# Redesigning a minibinder against an archaeal acylphosphatase

The target is an acylphosphatase from Archaea.

Target sequence: MRSRAEVRFRGKVQGVHFRDFTRRFARRMNVAGWVRNIPDGSVEAVFEGDGEAINEVIRMLNEEHPYARVDHMDVIWSPSLDEFQRFEIR

Starting binder: MFEEAIKEFERVFKELEKLLEKLSGDKKAREGLKLVRQSHKSLMKKVREADAKERAYVQERLKRRIRVFKKYARKLGRKYGLSPADVEAVVRD

Predicted starting complex, target first:
Amino acid sequence: MRSRAEVRFRGKVQGVHFRDFTRRFARRMNVAGWVRNIPDGSVEAVFEGDGEAINEVIRMLNEEHPYARVDHMDVIWSPSLDEFQRFEIR
Amino acid sequence: MFEEAIKEFERVFKELEKLLEKLSGDKKAREGLKLVRQSHKSLMKKVREADAKERAYVQERLKRRIRVFKKYARKLGRKYGLSPADVEAVVRD
């Protein structure tokens, strides 16, 4: 099912190219949306695409990012709006 | 402003839930209803747990979720040919 996930990543996620890797992984999986730093040190992303593809992007960020460490993650799923054509850093 | 965002979120959620329940004969609408309910439950937990320093962020999340729910209602209206009145119940301010 095409889905939307709003995710907040907490941990060692700023200053480690987290946003660049998020865009790289999202593009690899044909997932659209955006990612941004939050002033409290966390990172927020919105993903739209196939639900399994979004899960794979999240897995790669947790398991394959060379520098980051995700300690906690909040995910809110909803049906996709199909409002994004590509993945951008904000 | 925080309390007003919560009240609007609850109104929009309830109207969207009603709309999706009318479509309960369709499998994708039932899946959508499940996700909308999960989204509401998750965000209301964050509302209950928010301290003063998190309230601005949670208010932004509430406003964004309201916009998402309204856009989803419009998408449902196009997909299932719903009356303008049914969609307007969700999307109006």
């Amino acid at each position: 099912m095409r889905s939307r996930a709003e995710v907040r990543f907490r941990g060692k996620v700023q200053g480690v190219h987290f946003r660049d890797f998020t865009r790289r992984f999202a593009r690899r999986m044909n997932v659209a949306g955006w990612v941004r730093n939050i002033p409290d040190g966390s990172v927020e992303a919105v993903f739209e695409g196939d639900g399994e593809a979004i899960n794979e992007v999240i897995r790669m960020l947790n398991e394959e990012h060379p520098y980051a460490r995700v300690d906690h993650m909040d995910v809110i799923w909803s049906p996709s709006l199909d409002e994004f054509q590509r993945f951008e850093i904000r | 402003m925080f309390e007003e965002a919560i009240k609007e979120f609850e109104r929009v959620f309830k109207e969207l839930e009603k709309l999706l329940e009318k479509l309960s004969g369709d499998k994708k609408a039932r899946e959508g209803l499940k996700l909308v309910r999960q989204s509401h439950k998750s965000l209301m937990k964050k509302v209950r747990e928010a301290d003063a320093k998190e309230r601005a962020y949670v208010q932004e999340r509430l406003k964004r979720r309201i916009r998402v729910f309204k856009k989803y209602a419009r998408k449902l209206g196009r997909k299932y040919g719903l009356s303008p009145a049914d969609v307007e119940a969700v999307v109006r301010d």

All structures and binding outcomes here are computer predictions, not measurements.

## Position 72 and the target's loop

The first variant changes the binder by Y72R and is predicted to weaken binding greatly. Binder Tyr72, on helix 3, rests against target Pro79, whereas the arginine variant cannot be placed reliably on the target. Aromatic rings stack well on proline, and a flexible, charged chain is probably a poor substitute. Tyr72 stays.

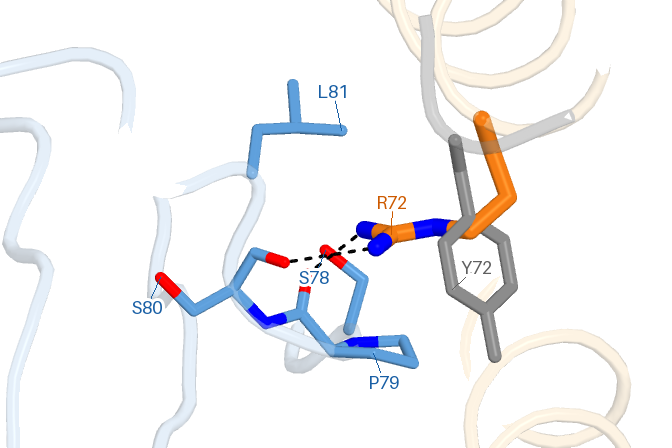
Y72R beside target Pro79 and Leu81, with the old side chain gray, the new one orange and target residues blue. Throughout, dashed lines are the polar contacts of just the one model drawn; the description keeps to bonds found in a majority of the models.

## Helices 1 and 2

I6V, in helix 1, leaves predicted affinity about the same. Neither side chain makes a lasting contact with the target, so removing a methyl group here has little to act on. Like every change that merely ties, it is not carried forward.

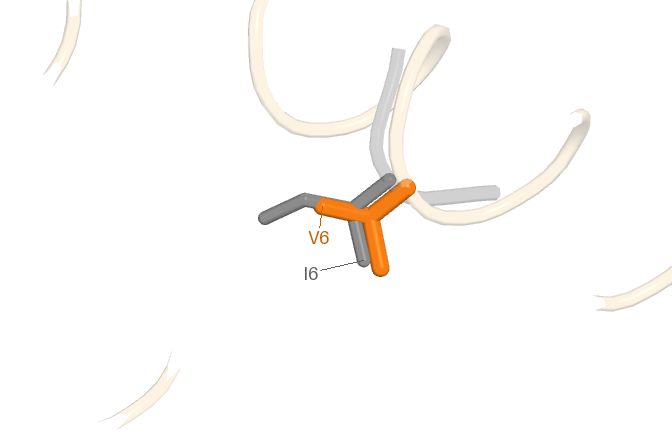
I6V, with no target residue near enough to draw.

The R48K variant also scores level with the starting design. This helix 2 position keeps its positive charge, and neither arginine nor lysine steadily engages the target.

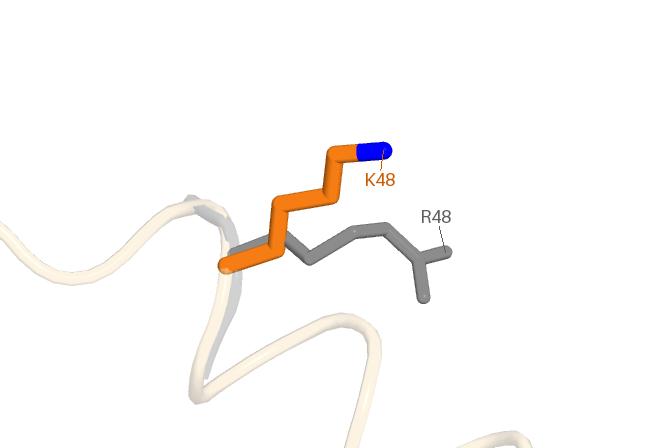
R48K, with no target residue in drawing range.

K46G is computed to be neutral. Binder Lys46 forms a salt bridge with target Asp74 and lies against target Ile76, and glycine gives up both contacts. Exposed salt bridges compete with water and often contribute little, which may explain the tolerance.

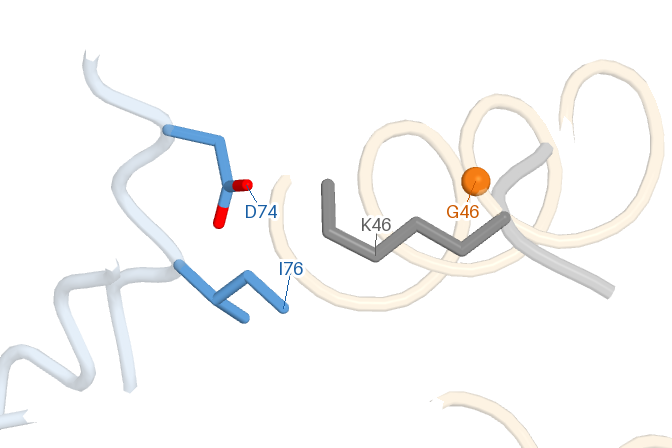
K46G opposite target Asp74 and Ile76.

## Helix 3 and the target's charged strands

R64F brings a predicted loss. Binder Arg64 pairs with target Glu6 and Glu44 and leans on target Trp34, although it also sits near the positive target Arg36. With phenylalanine, no dependable binding arrangement emerges. A neutral ring cannot form salt bridges, which suggests that the two bridges outweigh the nearby repulsion.

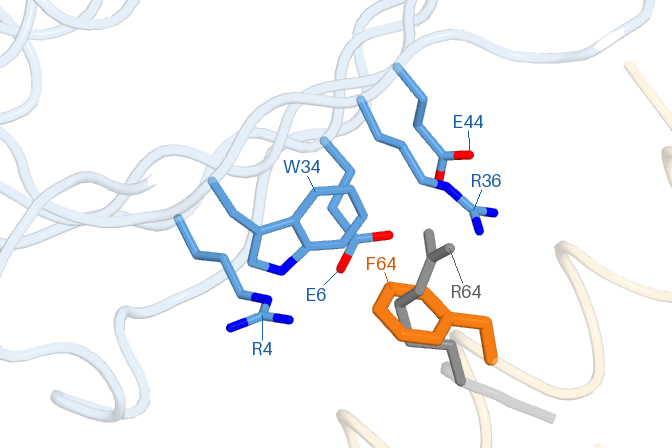
R64F among target Glu6, Trp34, Arg36 and Glu44.

One residue along, R65M is predicted to strengthen binding greatly and becomes the best design so far. Binder Arg65 makes a salt bridge to target Glu6 and a hydrogen bond to target Ser78, but lies close to target Arg4. Methionine simply fits against that serine. Binder Gln38 also gains contact with target Trp77, and binder Arg61 with target Ile76.

A neutral chain plausibly eases the crowding of positive charges, though binder Arg64 now approaches target Arg4. Neighboring arginines can thus differ in value even when both form salt bridges.

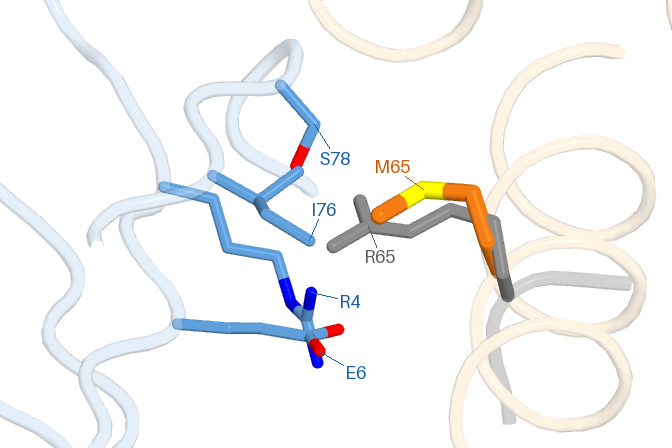
R65M with target Arg4, Glu6, Ile76 and Ser78.

Added to R65M, Y57F makes no appreciable difference to predicted binding. Binder Tyr57 lies against target Arg8, while phenylalanine only grazes target Arg8 and Asp40. The hydroxyl appears dispensable in this setting.

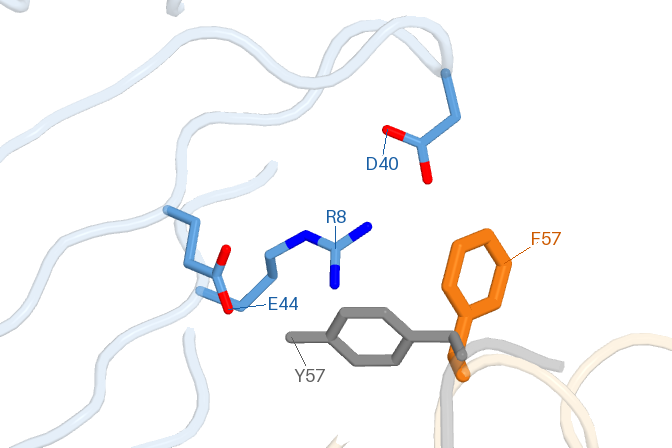
Y57F near target Arg8, Asp40 and Glu44.

## Helix 2 and the target's strand at Trp77

The variant combining V36F and S39R scores far below the best design so far. Binder position 36 still touches target Pro79. At position 39, serine's contact with target Ser78 gives way to an arginine that hydrogen-bonds to target Ser3 and lies on target Trp77. The binder shifts, and its Leu35 loses target Ser78 and Pro79. The added bulk probably displaces helix 2, but neither change can be blamed alone.

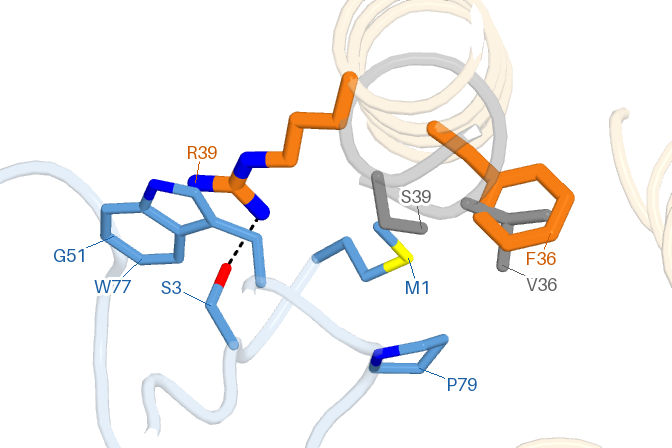
V36F and S39R near target Ser3, Trp77 and Pro79, with the old binder superimposed on the new pose.

S39A with E60M gives a predicted gain, and both join R65M in the best design so far. Binder Ala39 keeps the contact with target Ser78, and alanine favors a helix more than serine does. On helix 3, binder Glu60 loses its salt bridge to target Arg36, and methionine only brushes target Arg36 and Glu44. A steadier helix may help, but the contacts neither explain the gain nor assign it to one change.

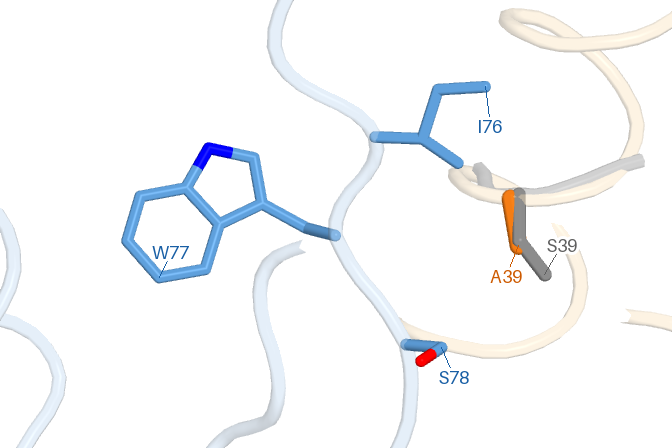
S39A beside target Ile76, Trp77 and Ser78.

## Helices 2 and 3 around the target's loops

Together, Q38V and V68W are computed to be strongly unfavorable. Binder Val38 lacks glutamine's contact with target Trp77. Binder Trp68 keeps valine's partners, target Arg4 and Leu81, while adding contact with target Glu83 and a hydrogen bond to the backbone of target Pro79. The bridge from binder Lys46 to target Asp74 disappears. Either the lost contacts or the large ring could be responsible; new contacts alone do not ensure a better fit.

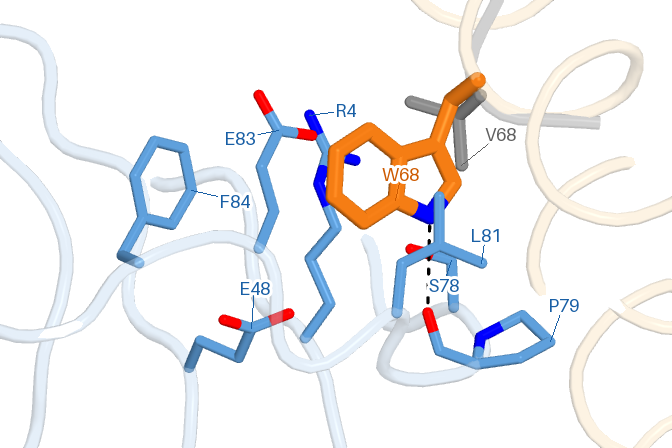
V68W among target Arg4, Pro79, Leu81 and Glu83.

With Y72Q, predicted affinity is lower. Binder Gln72 still touches target Pro79, reaches target Leu81 and hydrogen-bonds to the target backbone at Pro79 and Ser80, while binder Met65 loses target Ser78. Taken with Y72R, this suggests that a polar chain cannot replace the ring against proline.

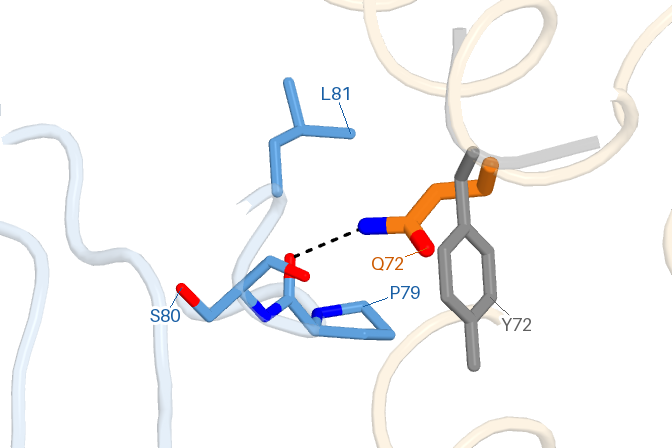
Y72Q alongside target Pro79, Ser80 and Leu81.

E31M with K75V scores about even with the best design so far. Binder position 31 touches target Met1 either way. Valine gives up binder Lys75's salt bridge to target Asp82 and its hydrogen bond to the backbone of target Leu81. These links seem to matter little, unless the new methionine offsets their loss.

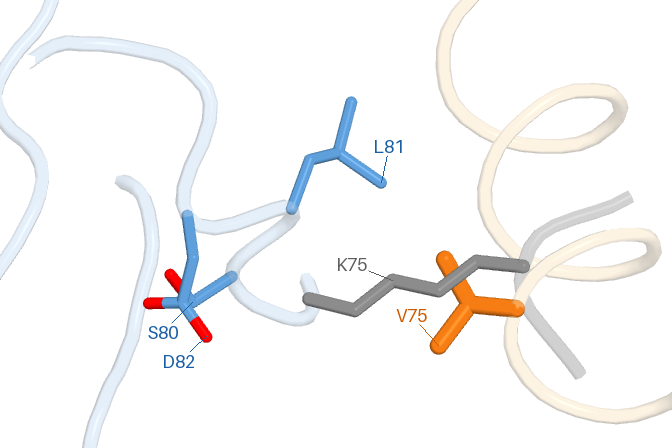
K75V next to target Ser80, Leu81 and Asp82.

## The two ends of helix 3

Pairing Y57P with K75F is predicted to weaken binding. Binder Tyr57 now contacts target Arg8 and hydrogen-bonds to target Glu44, and proline does neither. Salt bridges also vanish from binder Glu54 to target Arg8 and Arg10, and from binder Arg61 to target Glu6. Binder Phe75 only skims target Asp82. Proline lacks the backbone hydrogen that a helix needs, making distortion a plausible cause, although its effect is not isolated.

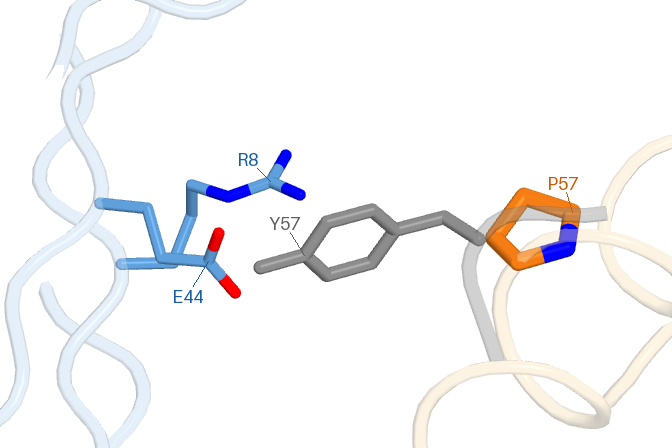
Y57P facing target Arg8 and Glu44.

## The middle of helix 2

A39I produces a predicted loss. Where binder Ala39 touches only target Ser78, isoleucine also reaches target Ile76 and Trp77. However, binder Glu31, Val36 and Gln38 lose target Met1, Pro79 and Trp77, respectively. The larger side chain seems to act as a wedge, gaining contact at its neighbors' expense.

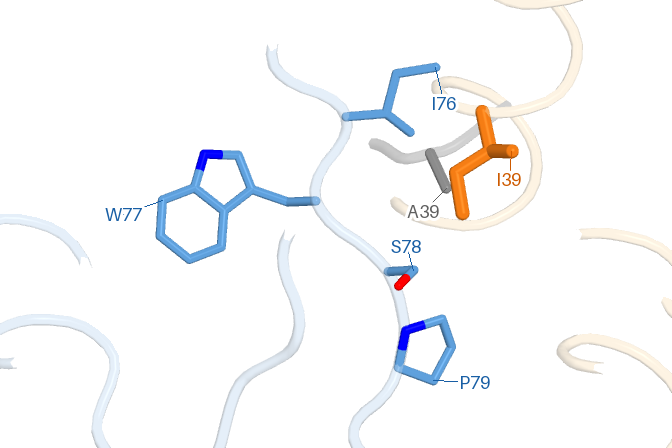
A39I against target Ile76, Trp77, Ser78 and Pro79.

Predicted affinity holds steady for V36I with A39T. Binder Ile36 retains target Pro79, and binder Thr39 trades contact with target Ser78 for a hydrogen bond to the backbone of target Trp77. Binder Leu35 replaces Gln38 against that tryptophan. Threonine is branched like isoleucine but smaller and polar, which may be why it fits.

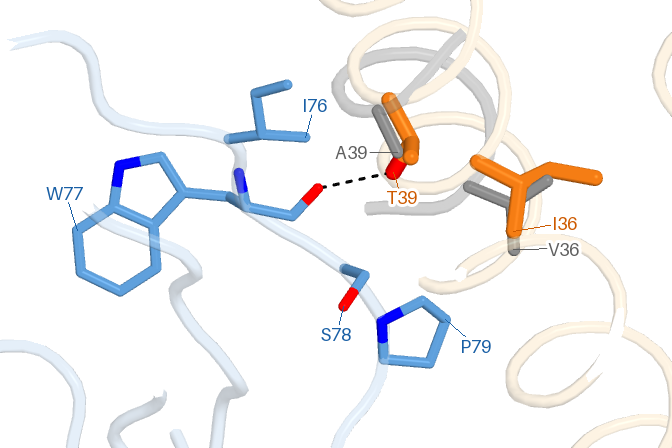
V36I and A39T near target Trp77, Ser78 and Pro79.

## Helix 1, the connecting loop and helix 3

L20V with D51P yields neither a predicted gain nor a loss. These binder positions, in helix 1 and a loop, have no stable target contact before or after. A backbone hydrogen bond appears between binder Ala39 and target Trp77 without evident benefit.

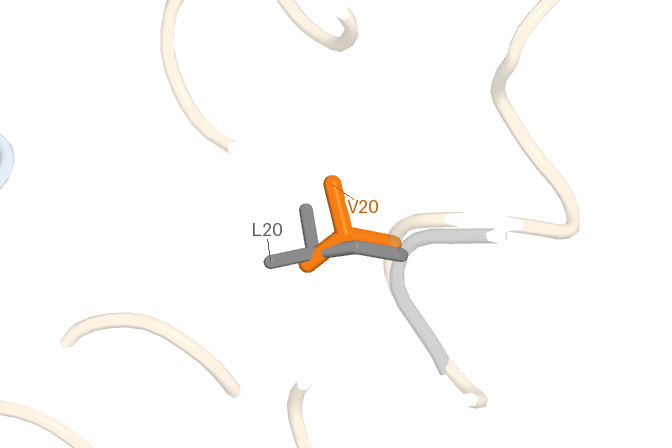
L20V, with no target residue close enough to show.

R61K with Y72E causes a large predicted loss. Binder Arg61 bridges target Glu6 and Asp74, hydrogen-bonds to the backbone of that glutamate and touches target Ile76. Lysine makes only salt bridges, to target Glu6 and Glu44. Binder Glu72 still meets target Pro79, but without a ring. The earlier changes at position 72 make Y72E a suspect, so the cost of R61K itself is uncertain.

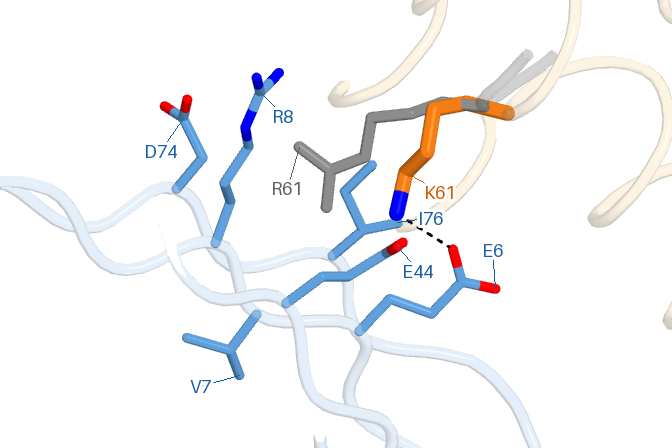
R61K among target Glu6, Glu44, Asp74 and Ile76.

## The whole interface

The best design overall carries S39A, E60M and R65M, and its predicted affinity is far higher than that of the start.

Final binder: MFEEAIKEFERVFKELEKLLEKLSGDKKAREGLKLVRQAHKSLMKKVREADAKERAYVQMRLKRMIRVFKKYARKLGRKYGLSPADVEAVVRD

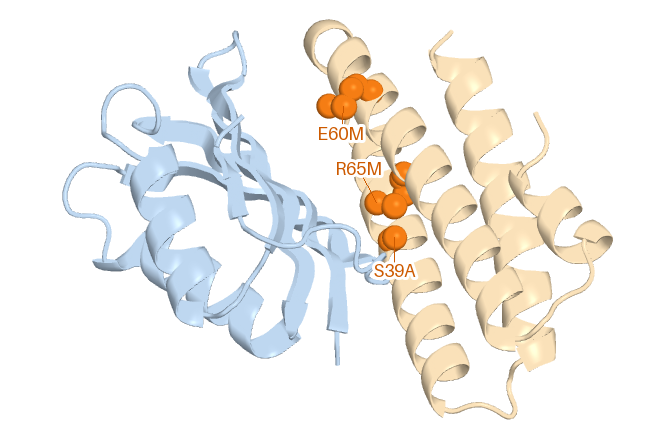
The final complex, with the target pale blue, the binder pale orange and the S39A, E60M and R65M side chains as orange spheres.

The predictions favor a binder that meets this target with helices 2 and 3. On helix 3, they favor arginine at 64 facing target Glu6 and Glu44, neutral methionine at 65 against target Ser78, and tyrosine at 72 on target Pro79. Binder Arg61, Val68 and an aromatic residue at 57 also look worth keeping, though the losses there come from paired changes. On helix 2, position 39 suits a small residue such as alanine, which lets binder Leu35, Val36 and Gln38 lie along the target from Trp77 to Pro79.

The predictions disfavor bulk at binder position 39, a flexible polar chain at 72, a return of arginine at 65 and probably proline within helix 3. The salt bridges of binder Lys46 and Lys75 appear optional, and the changes tried away from the interface bring no predicted benefit.